# A nanobody interface with a DUF4242 domain-containing protein

The starting design was a nanobody (VHH) that set all three of its CDR loops against a DUF4242 domain-containing protein from Alphaproteobacteria. Every structure and binding outcome described here came from computation, and none was measured.

Target sequence: MATHQYLTKDARDASFDPENQSTDREFFEQFTTERAKVLQHWRGSDDFFFCHWFAESEDDIHKALEQGGAAGNVMTMASEMHRYVSVDNITDEQMVIPPMPEDD

Starting binder: QVQLQESGGGLVQAGGSLRLSCAASGYISSIYINGWYRQAPGKEREFVAAIYSLGTTYYADSVKGRFTISRDNAKNTVYLQMNSLKPEDTAVYYCAALEFDGFSGKRYWGQGTQVTVSS

Modelled complex:
């Protein structure tokens, strides 16, 4: 899971370009590499947005953003997620608790 | 900024083959996606094929298995090999390039080349 924050107001405004001509497929494919791909994208009107990535490492996410031409537009914080639950696939099974985080 | 020029169109009998070329020129500042679209008289322009920055290809269902898109990066040229042509493939074929600036894309179009498939 990655949080993307626009580096500047100009970078944010460029991402809300009403003249955008790309499709969702083109957007997803632009950031696909051998080691990272976007699975889900959520964007609101705030100074940040979220993507769910499947990647071999956090560095591979940063490399995909650079190769796709977005590294100058956003600062990215990526976190590995161990559990995903959706109302569309929810069950009555006991909630799985991830391992306790280590300090530092 | 990007200029695209198609070539290789013409008249061909059904079952025949054609190879379209699209040469790109001008300023290219970032990685972009190439595609082929077509427009028959009285219809909207429709997607035919795309080749993405890592070489992944996608095809419309109506051409899958018959058409092949490829790219020669050294020549800045994209190709569409069209085999087993049908009268339904008759259209003006347009080359397109998509250039990203961050998360916004701009699409450049060629002038088009006519493909006519006779029965």
């Amino acid at each position: 899971m990655a949080t993307h924050q626009y580096l500047t107001k100009d970078a944010r405004d460029a991402s809300f370009d009403p003249e955008n001509q790309s499709t969702d497929r083109e957007f997803f494919e632009q950031f696909t590499t051998e080691r990272a791909k976007v699975l889900q994208h959520w964007r609101g009107s705030d100074d940040f947005f979220f993507c769910h990535w499947f990647a071999e490492s956090e560095d591979d996410i940063h490399k995909a953003l650079e190769q796709g031409g977005a590294a100058g537009n956003v600062m990215t914080m990526a976190s590995e997620m161990h559990r995903y639950v959706s109302v569309d696939n929810i069950t009555d099974e006991q909630m799985v608790i991830p391992p306790m985080p280590e300090d530092d | 900024q990007v200029q695209l020029q198609e070539s290789g169109g013409g008249l061909v009998q059904a079952g025949g083959s054609l190879r379209l070329s699209c040469a790109a020129s001008g300023y290219i500042s970032s990685i972009y996606i190439n595609g082929w679209y077509r427009q028959a008289p009285g219809k909207e322009r429709e997607f035919v094929a795309a080749i993405y920055s890592l070489g992944t290809t996608y095809y419309a269902d109506s051409v899958k298995g018959r058409f092949t898109i490829s790219r020669d990066n050294a020549k800045n040229t994209v190709y569409l090999q069209m085999n087993s042509l049908k009268p339904e493939d008759t259209a003006v074929y347009y080359c397109a390039a998509l250039e990203f600036d961050g998360f916004s894309g701009k699409r450049y179009w060629g002038q088009g080349t006519q493909v006519t498939v006779s029965s």

Numbering runs sequentially along each chain and follows no antibody scheme. Much of the binder lay along the target helix bearing R25, E26, E29 and Q30. CDR1 met this helix through I31 and I33, and CDR2 through Y52 and Y58. In CDR3, L98 and F100 rested on the helix and neighbouring target S22, R107 formed a salt bridge with target E26, and F103 reached a hydrophobic patch around target F27, F31 and F49.

## The CDR3 tip and the helix face

The first trial made the edit D101F in CDR3, where the aspartate had no steady target contact. The variant was predicted to bind more strongly than the start and became the running best. F101 found no steady partner either, although the binder's G102 backbone gained a hydrogen bond to target Q30. The benefit may have come indirectly, through the loop's shape.

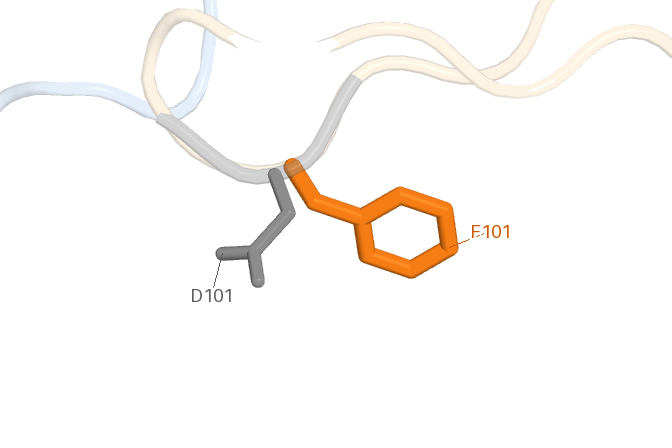
D101F, with the old side chain gray and the new one orange; target residues, blue in close-ups, are too distant to be drawn here. Throughout, dashed lines are the polar contacts of just the one model drawn; the text goes by what most predictions agree on, which may be fewer bonds.

Y52F removed the hydroxyl from a CDR2 tyrosine lying against target R25 and E29. In silico, affinity was on par with the running best, and Y52 stayed. The phenylalanine kept those partners and also touched target E26, suggesting that the ring mattered more than the hydroxyl.

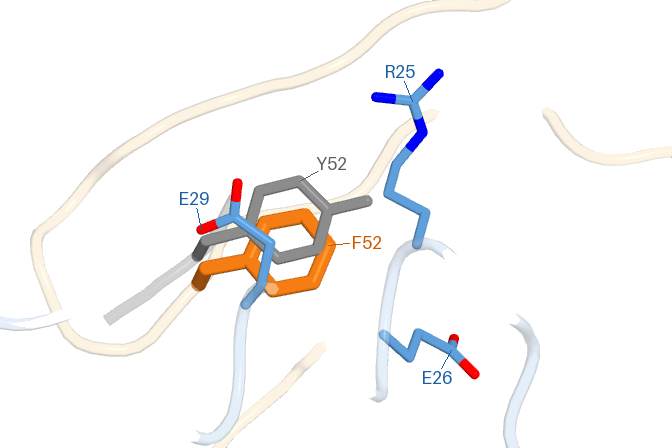
Y52F beside target R25, E26 and E29.

F103D put a carboxylate in place of the CDR3 ring that touched target F27, F31, F49 and their neighbours. The mutant looked like an improvement in the model and was carried forward. D103 formed a salt bridge with target R43 and hydrogen bonds to target Y6 and H41. These polar partners beside the hydrophobic patch probably repaid the loss of the ring.

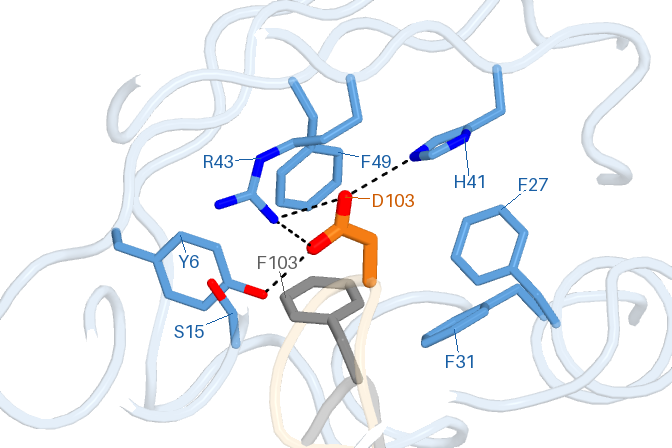
F103D among target Y6, F27, F31, H41, R43 and F49.

R107Y replaced the binder arginine paired with target E26. The predicted call was greatly reduced binding, and the edit was dropped. The variant could not be placed reliably on the target. Tyrosine carries no positive charge, so loss of the salt bridge was a plausible cause.

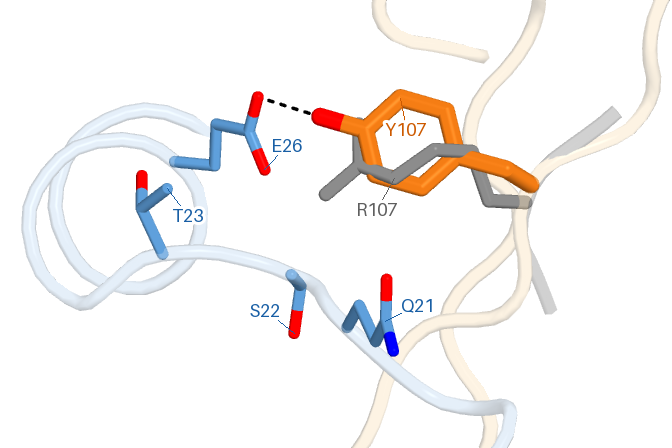
R107Y near target Q21, S22, T23 and E26.

## CDR1 and CDR2 along the helix

I31Q, I33T and T56N were tried together. By this stage neither CDR1 isoleucine held a steady contact, and T56 in CDR2 only grazed target E29. Computed association was favored over the running best, and all three edits were kept. The Q31 backbone and T33 hydrogen-bonded to target Q30, and N56 to target E29. Polar groups seemed to suit this face of the helix, though no single edit could be credited.

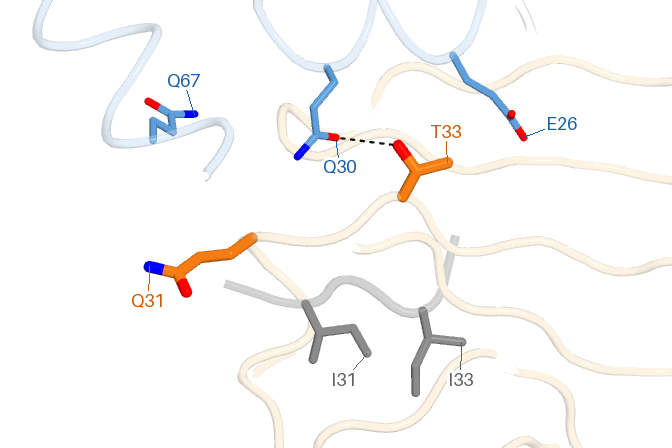
I31Q and I33T with target E26, Q30 and Q67, the old binder laid onto the new pose.

The next trial combined Y58E, F101V and K106Y. Binder Y58 had rested on target R25, F101 had by now settled against target A14, S15, N20 and N73, and K106 had brushed target N20. Modelled binding dropped sharply, and the set was discarded. E58 gained a salt bridge with target R25 and Y106 leaned on target N20, but V101 kept only target N73, and binder D103 lost hydrogen bonds. Lost packing may have outweighed the new charge pair, but the effects could not be separated.

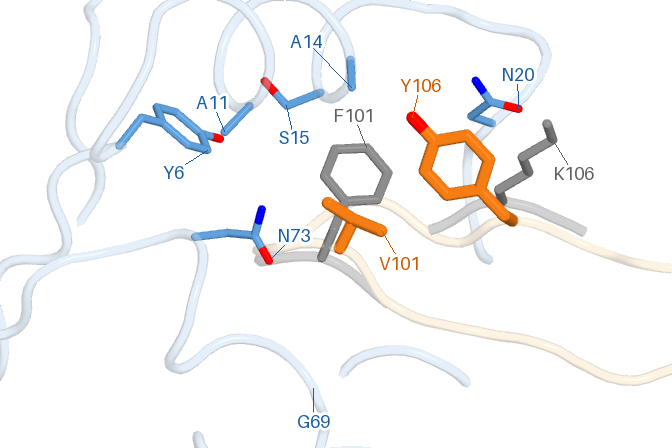
F101V and K106Y with target A14, S15, N20 and N73.

## The hydrophobic patch, its rim and the adjoining helix

G102F added a ring to a CDR3 glycine that lightly touched target Y6, F27, F31, F49, A70 and V74. The variant was expected to bind far more weakly than the running best and was set aside. F102 pressed against all those residues and reached target H4, C51, W53 and L65, while binder S53 and S104 lost hydrogen bonds to the target backbone. Filling the patch perhaps displaced other parts of the interface.

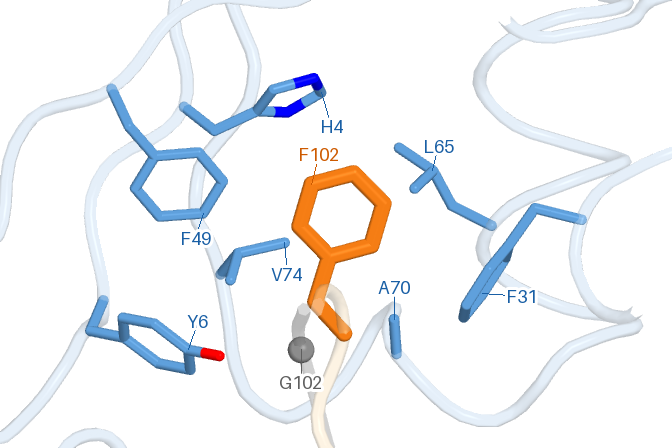
G102F among target H4, Y6, F31, F49, L65, A70 and V74.

Y52K exchanged the CDR2 ring spanning target R25, E26 and E29 for a flexible, positively charged chain. In silico, affinity declined steeply, so the tyrosine remained. No dependable bound arrangement emerged. The nearby target glutamates apparently could not compensate for the missing ring.

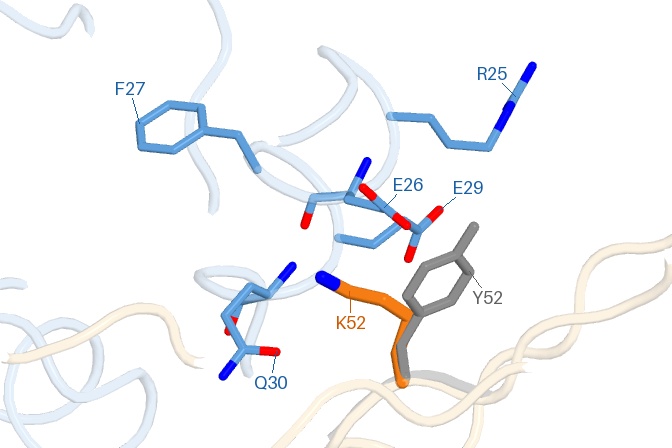
Y52K laid onto the earlier design's pose, near target R25, E26, E29 and Q30.

Q31I, F101E and D103F came as a set. The binder's Q31 backbone had bonded to target Q30, F101 had covered target A14, S15, N20 and N73, and D103 had engaged target Y6, H41 and R43. The mutant looked like a step backward in the prediction and was not kept. I31 touched target Q67, E101 had no steady partner, and F103 returned to the hydrophobic patch. Losing the aspartate's polar network probably contributed, in line with the earlier F103D result.

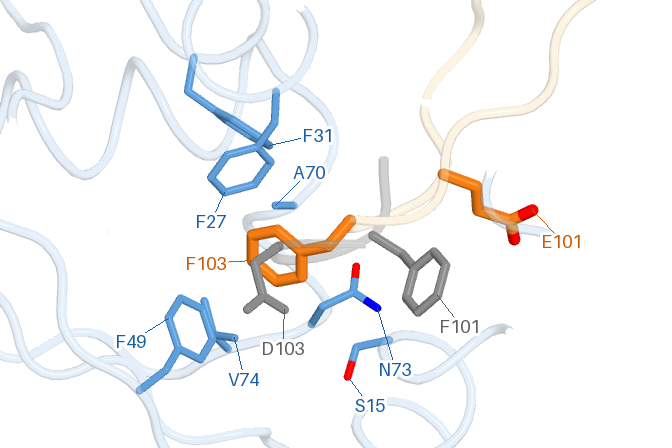
D103F and F101E with target S15, F27, F31, F49 and N73.

D103L alone replaced the aspartate held by target Y6, H41 and R43 with a nonpolar residue of similar shape. The prediction was much reduced binding, and D103 stayed. Leucine touched target F27, F31 and F49 but made none of the polar bonds, and binder F101 lost target A14 and S15. Hydrophobic contact seemed a poor substitute for the carboxylate.

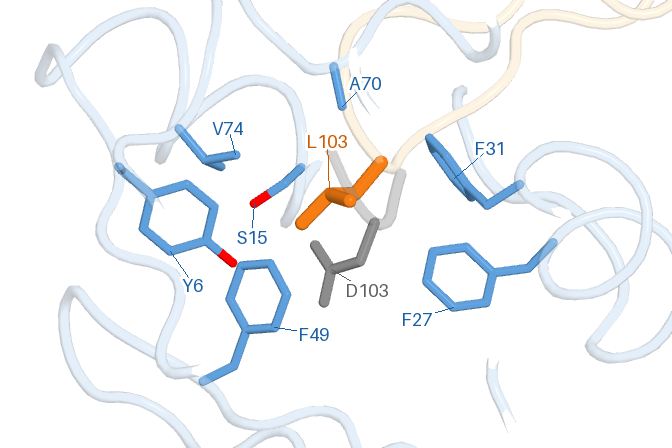
D103L beside target Y6, F27, F31 and F49.

F101D restored the original aspartate where the binder's ring lay on target A14, S15, N20 and N73. Modelled association was strongly disfavored relative to the running best, which stood. D101 hydrogen-bonded to target N73 and, through its backbone, to target Y6, but gave up the other partners. Broad coverage by a ring was probably worth more here than those bonds.

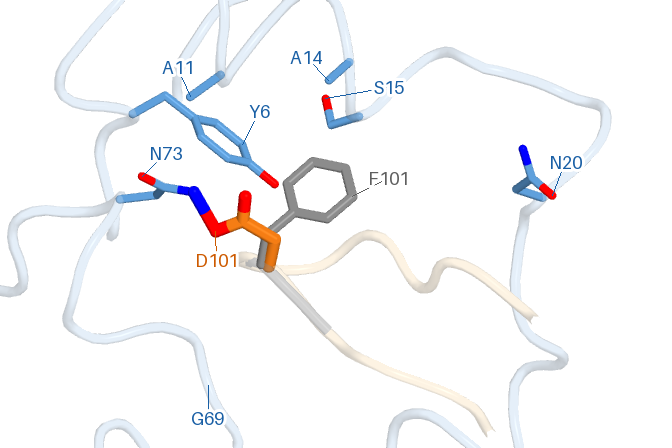
F101D with target Y6, A14, S15, N20 and N73.

Y52N put a short amide in place of the binder tyrosine over target R25, E26 and E29. Predicted binding fell heavily, and the edit was rejected. The model found no trustworthy placement for the variant. Hydrogen-bonding capacity apparently could not replace a flat aromatic surface.

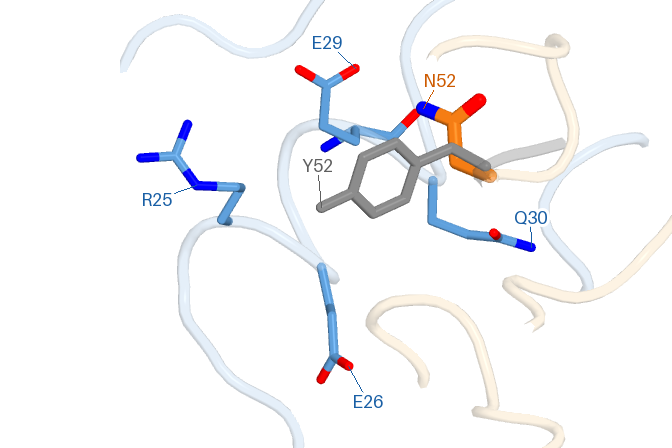
Y52N laid onto the earlier design's pose, near target R25, E26, E29 and Q30.

F101Y, G102L and S104Y enlarged the CDR3 tip. F101 had lain on target A14, S15, N20 and N73, G102 had skimmed the hydrophobic patch, and S104 had bonded to the backbone of target S15. The variant was expected to bind much more weakly than the running best and was abandoned. Y101 and Y104 both met target Y6, A11 and A14, while L102 entered the patch. Crowding was plausible, as with G102F, but no edit could be blamed individually.

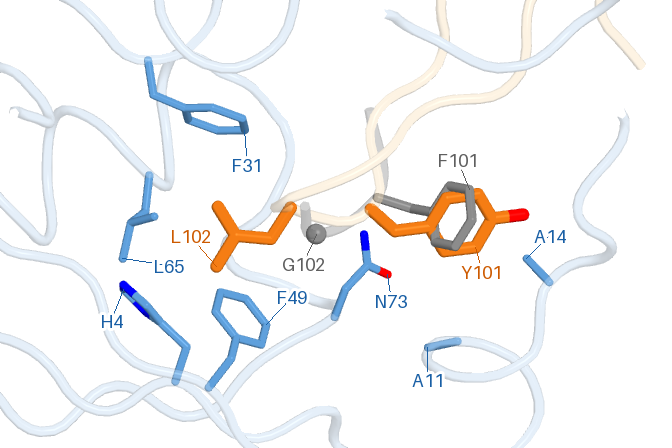
F101Y and G102L with target H4, A11, A14, F31, F49, L65 and N73.

## The CDR3 flank and CDR2

G105A added a methyl group to a binder glycine in glancing contact with target E19, N20 and Q21. Computed affinity was about level with the running best, so the edit was not adopted. A105 made a backbone-to-backbone hydrogen bond with target N20, with no evident net benefit.

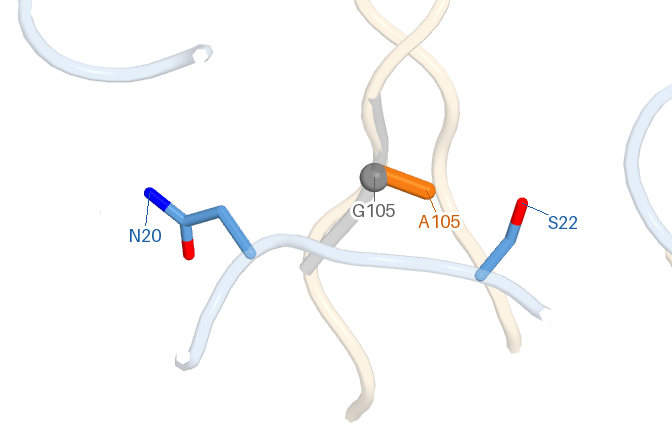
G105A beside target N20 and S22.

S53P replaced a CDR2 serine that hydrogen-bonded to the backbone of target Q30. In the model this looked like an improvement, and it became the running best. Proline nestled against target Q30, and new hydrogen bonds ran from the backbones of binder T33, F101 and G105 to target Q30, N73 and S22, respectively. Its rigid ring may have steadied CDR2 in a shape that seated the other loops well.

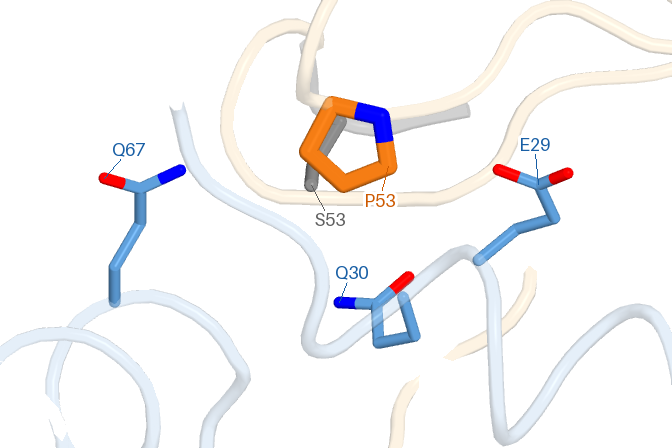
S53P with target E29, Q30 and Q67.

Y52G removed the binder side chain covering target R25, E26 and E29. The predicted call was a large loss of binding, and Y52 was retained. The variant's position on the target was uncertain, as with lysine and asparagine, again suggesting a need for the ring.

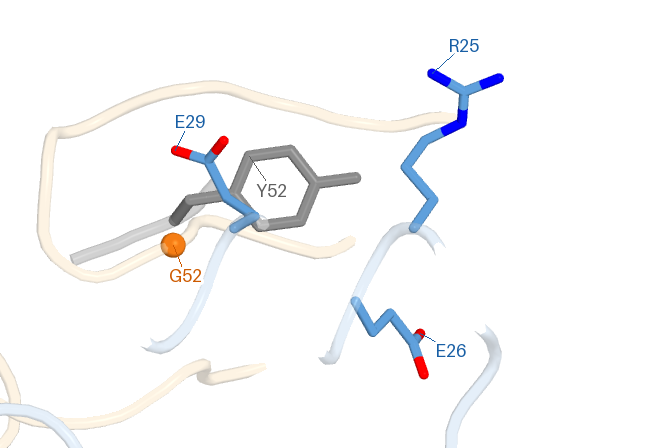
Y52G beside target R25, E26 and E29.

R107Q substituted a neutral amide for the binder arginine that paired with target E26 and now also bonded to the backbone of target Q21. Computed association was heavily disfavored, and the arginine stayed. No reliable complex was obtained. Taken with R107Y, this suggested that the site needed arginine's charge or reach as well as polarity.

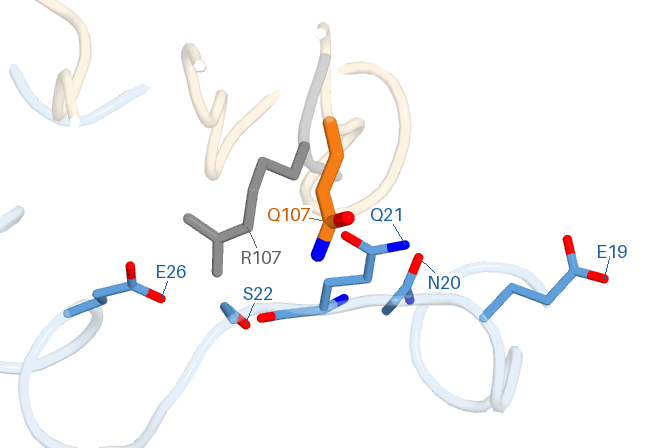
R107Q laid onto the earlier design's pose, near target N20, Q21, S22 and E26.

K106V changed a CDR3 lysine that had no lasting contact with the target. Modelled binding dropped steeply, and the edit was discarded. The variant had no convincing placement, a result the contacts did not explain. A branched side chain or the lost charge might have altered the loop.

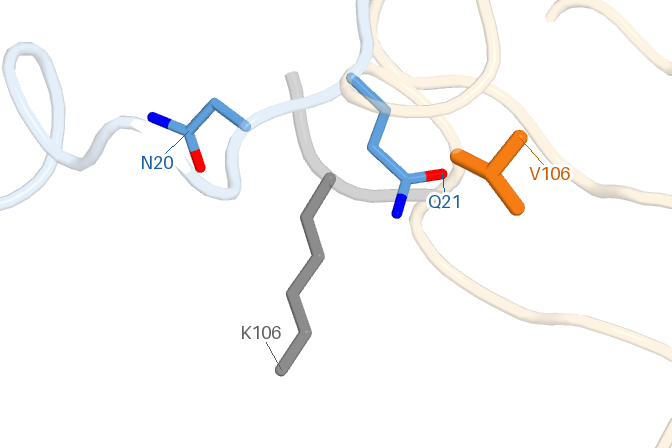
K106V laid onto the earlier design's pose, near target N20 and Q21.

G105A was then tried on the binder carrying P53, in which the glycine's backbone bonded to target Q21 and S22. The variant was predicted to bind more strongly than the running best and was kept. A105 again bonded to the backbone of target N20. Binder framework residue Y37 gained a hydrogen bond to target E26 and F101 reached target Y6, while binder L98 lost target S22 and R107 its bond to target Q21. Only S53P distinguished the two G105A trials, so the alanine's value appeared to depend on how CDR2 was seated.

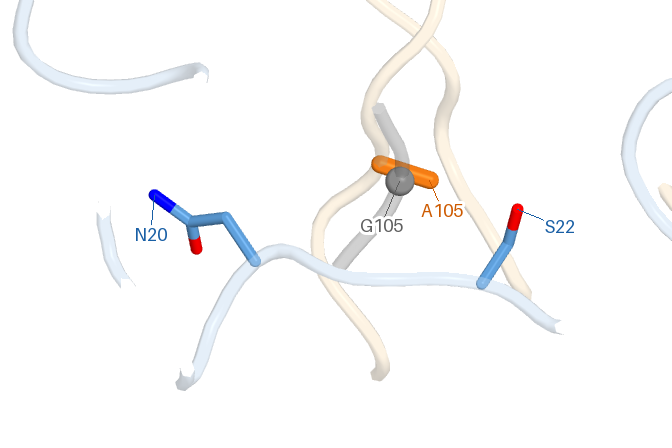
G105A with target N20 and S22.

## What the target wants from a binder

The overall best design carried I31Q, I33T, S53P, T56N, D101F, F103D and G105A. Its interface was modelled with confidence, and its predicted binding was far better than that of the start.

Final binder: QVQLQESGGGLVQAGGSLRLSCAASGYISSQYTNGWYRQAPGKEREFVAAIYPLGNTYYADSVKGRFTISRDNAKNTVYLQMNSLKPEDTAVYYCAALEFFGDSAKRYWGQGTQVTVSS

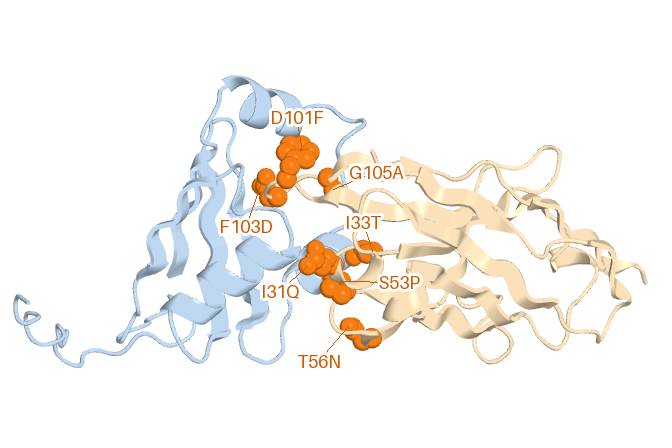
The whole final complex, with the target pale blue, the binder pale orange and the side chains that differ from the start as orange spheres.

Along the target helix, the predictions favored an aromatic ring at binder position 52, over target R25 and E29, and arginine at 107, opposite target E26. Around target E29 and Q30, they favored proline at binder position 53 and the polar set Q31, T33 and N56, whose benefit was seen only as a group. Binder Y58, L98 and F100 also lay on this helix but were never edited alone.

At the CDR3 tip, the predictions favored phenylalanine at 101, across target A14, S15 and N20, and aspartate at 103, facing target Y6, H41 and R43, with glycine between them. Alanine at binder position 105 helped only alongside P53.

The predictions argued against removing the binder's ring at 52, neutralizing 103 or 107, placing valine at 106, or adding bulk at 102. Large hydrophobic side chains at 102 and 103 made contact with the target's patch, yet the binders carrying them were predicted to bind more weakly than those with glycine and aspartate.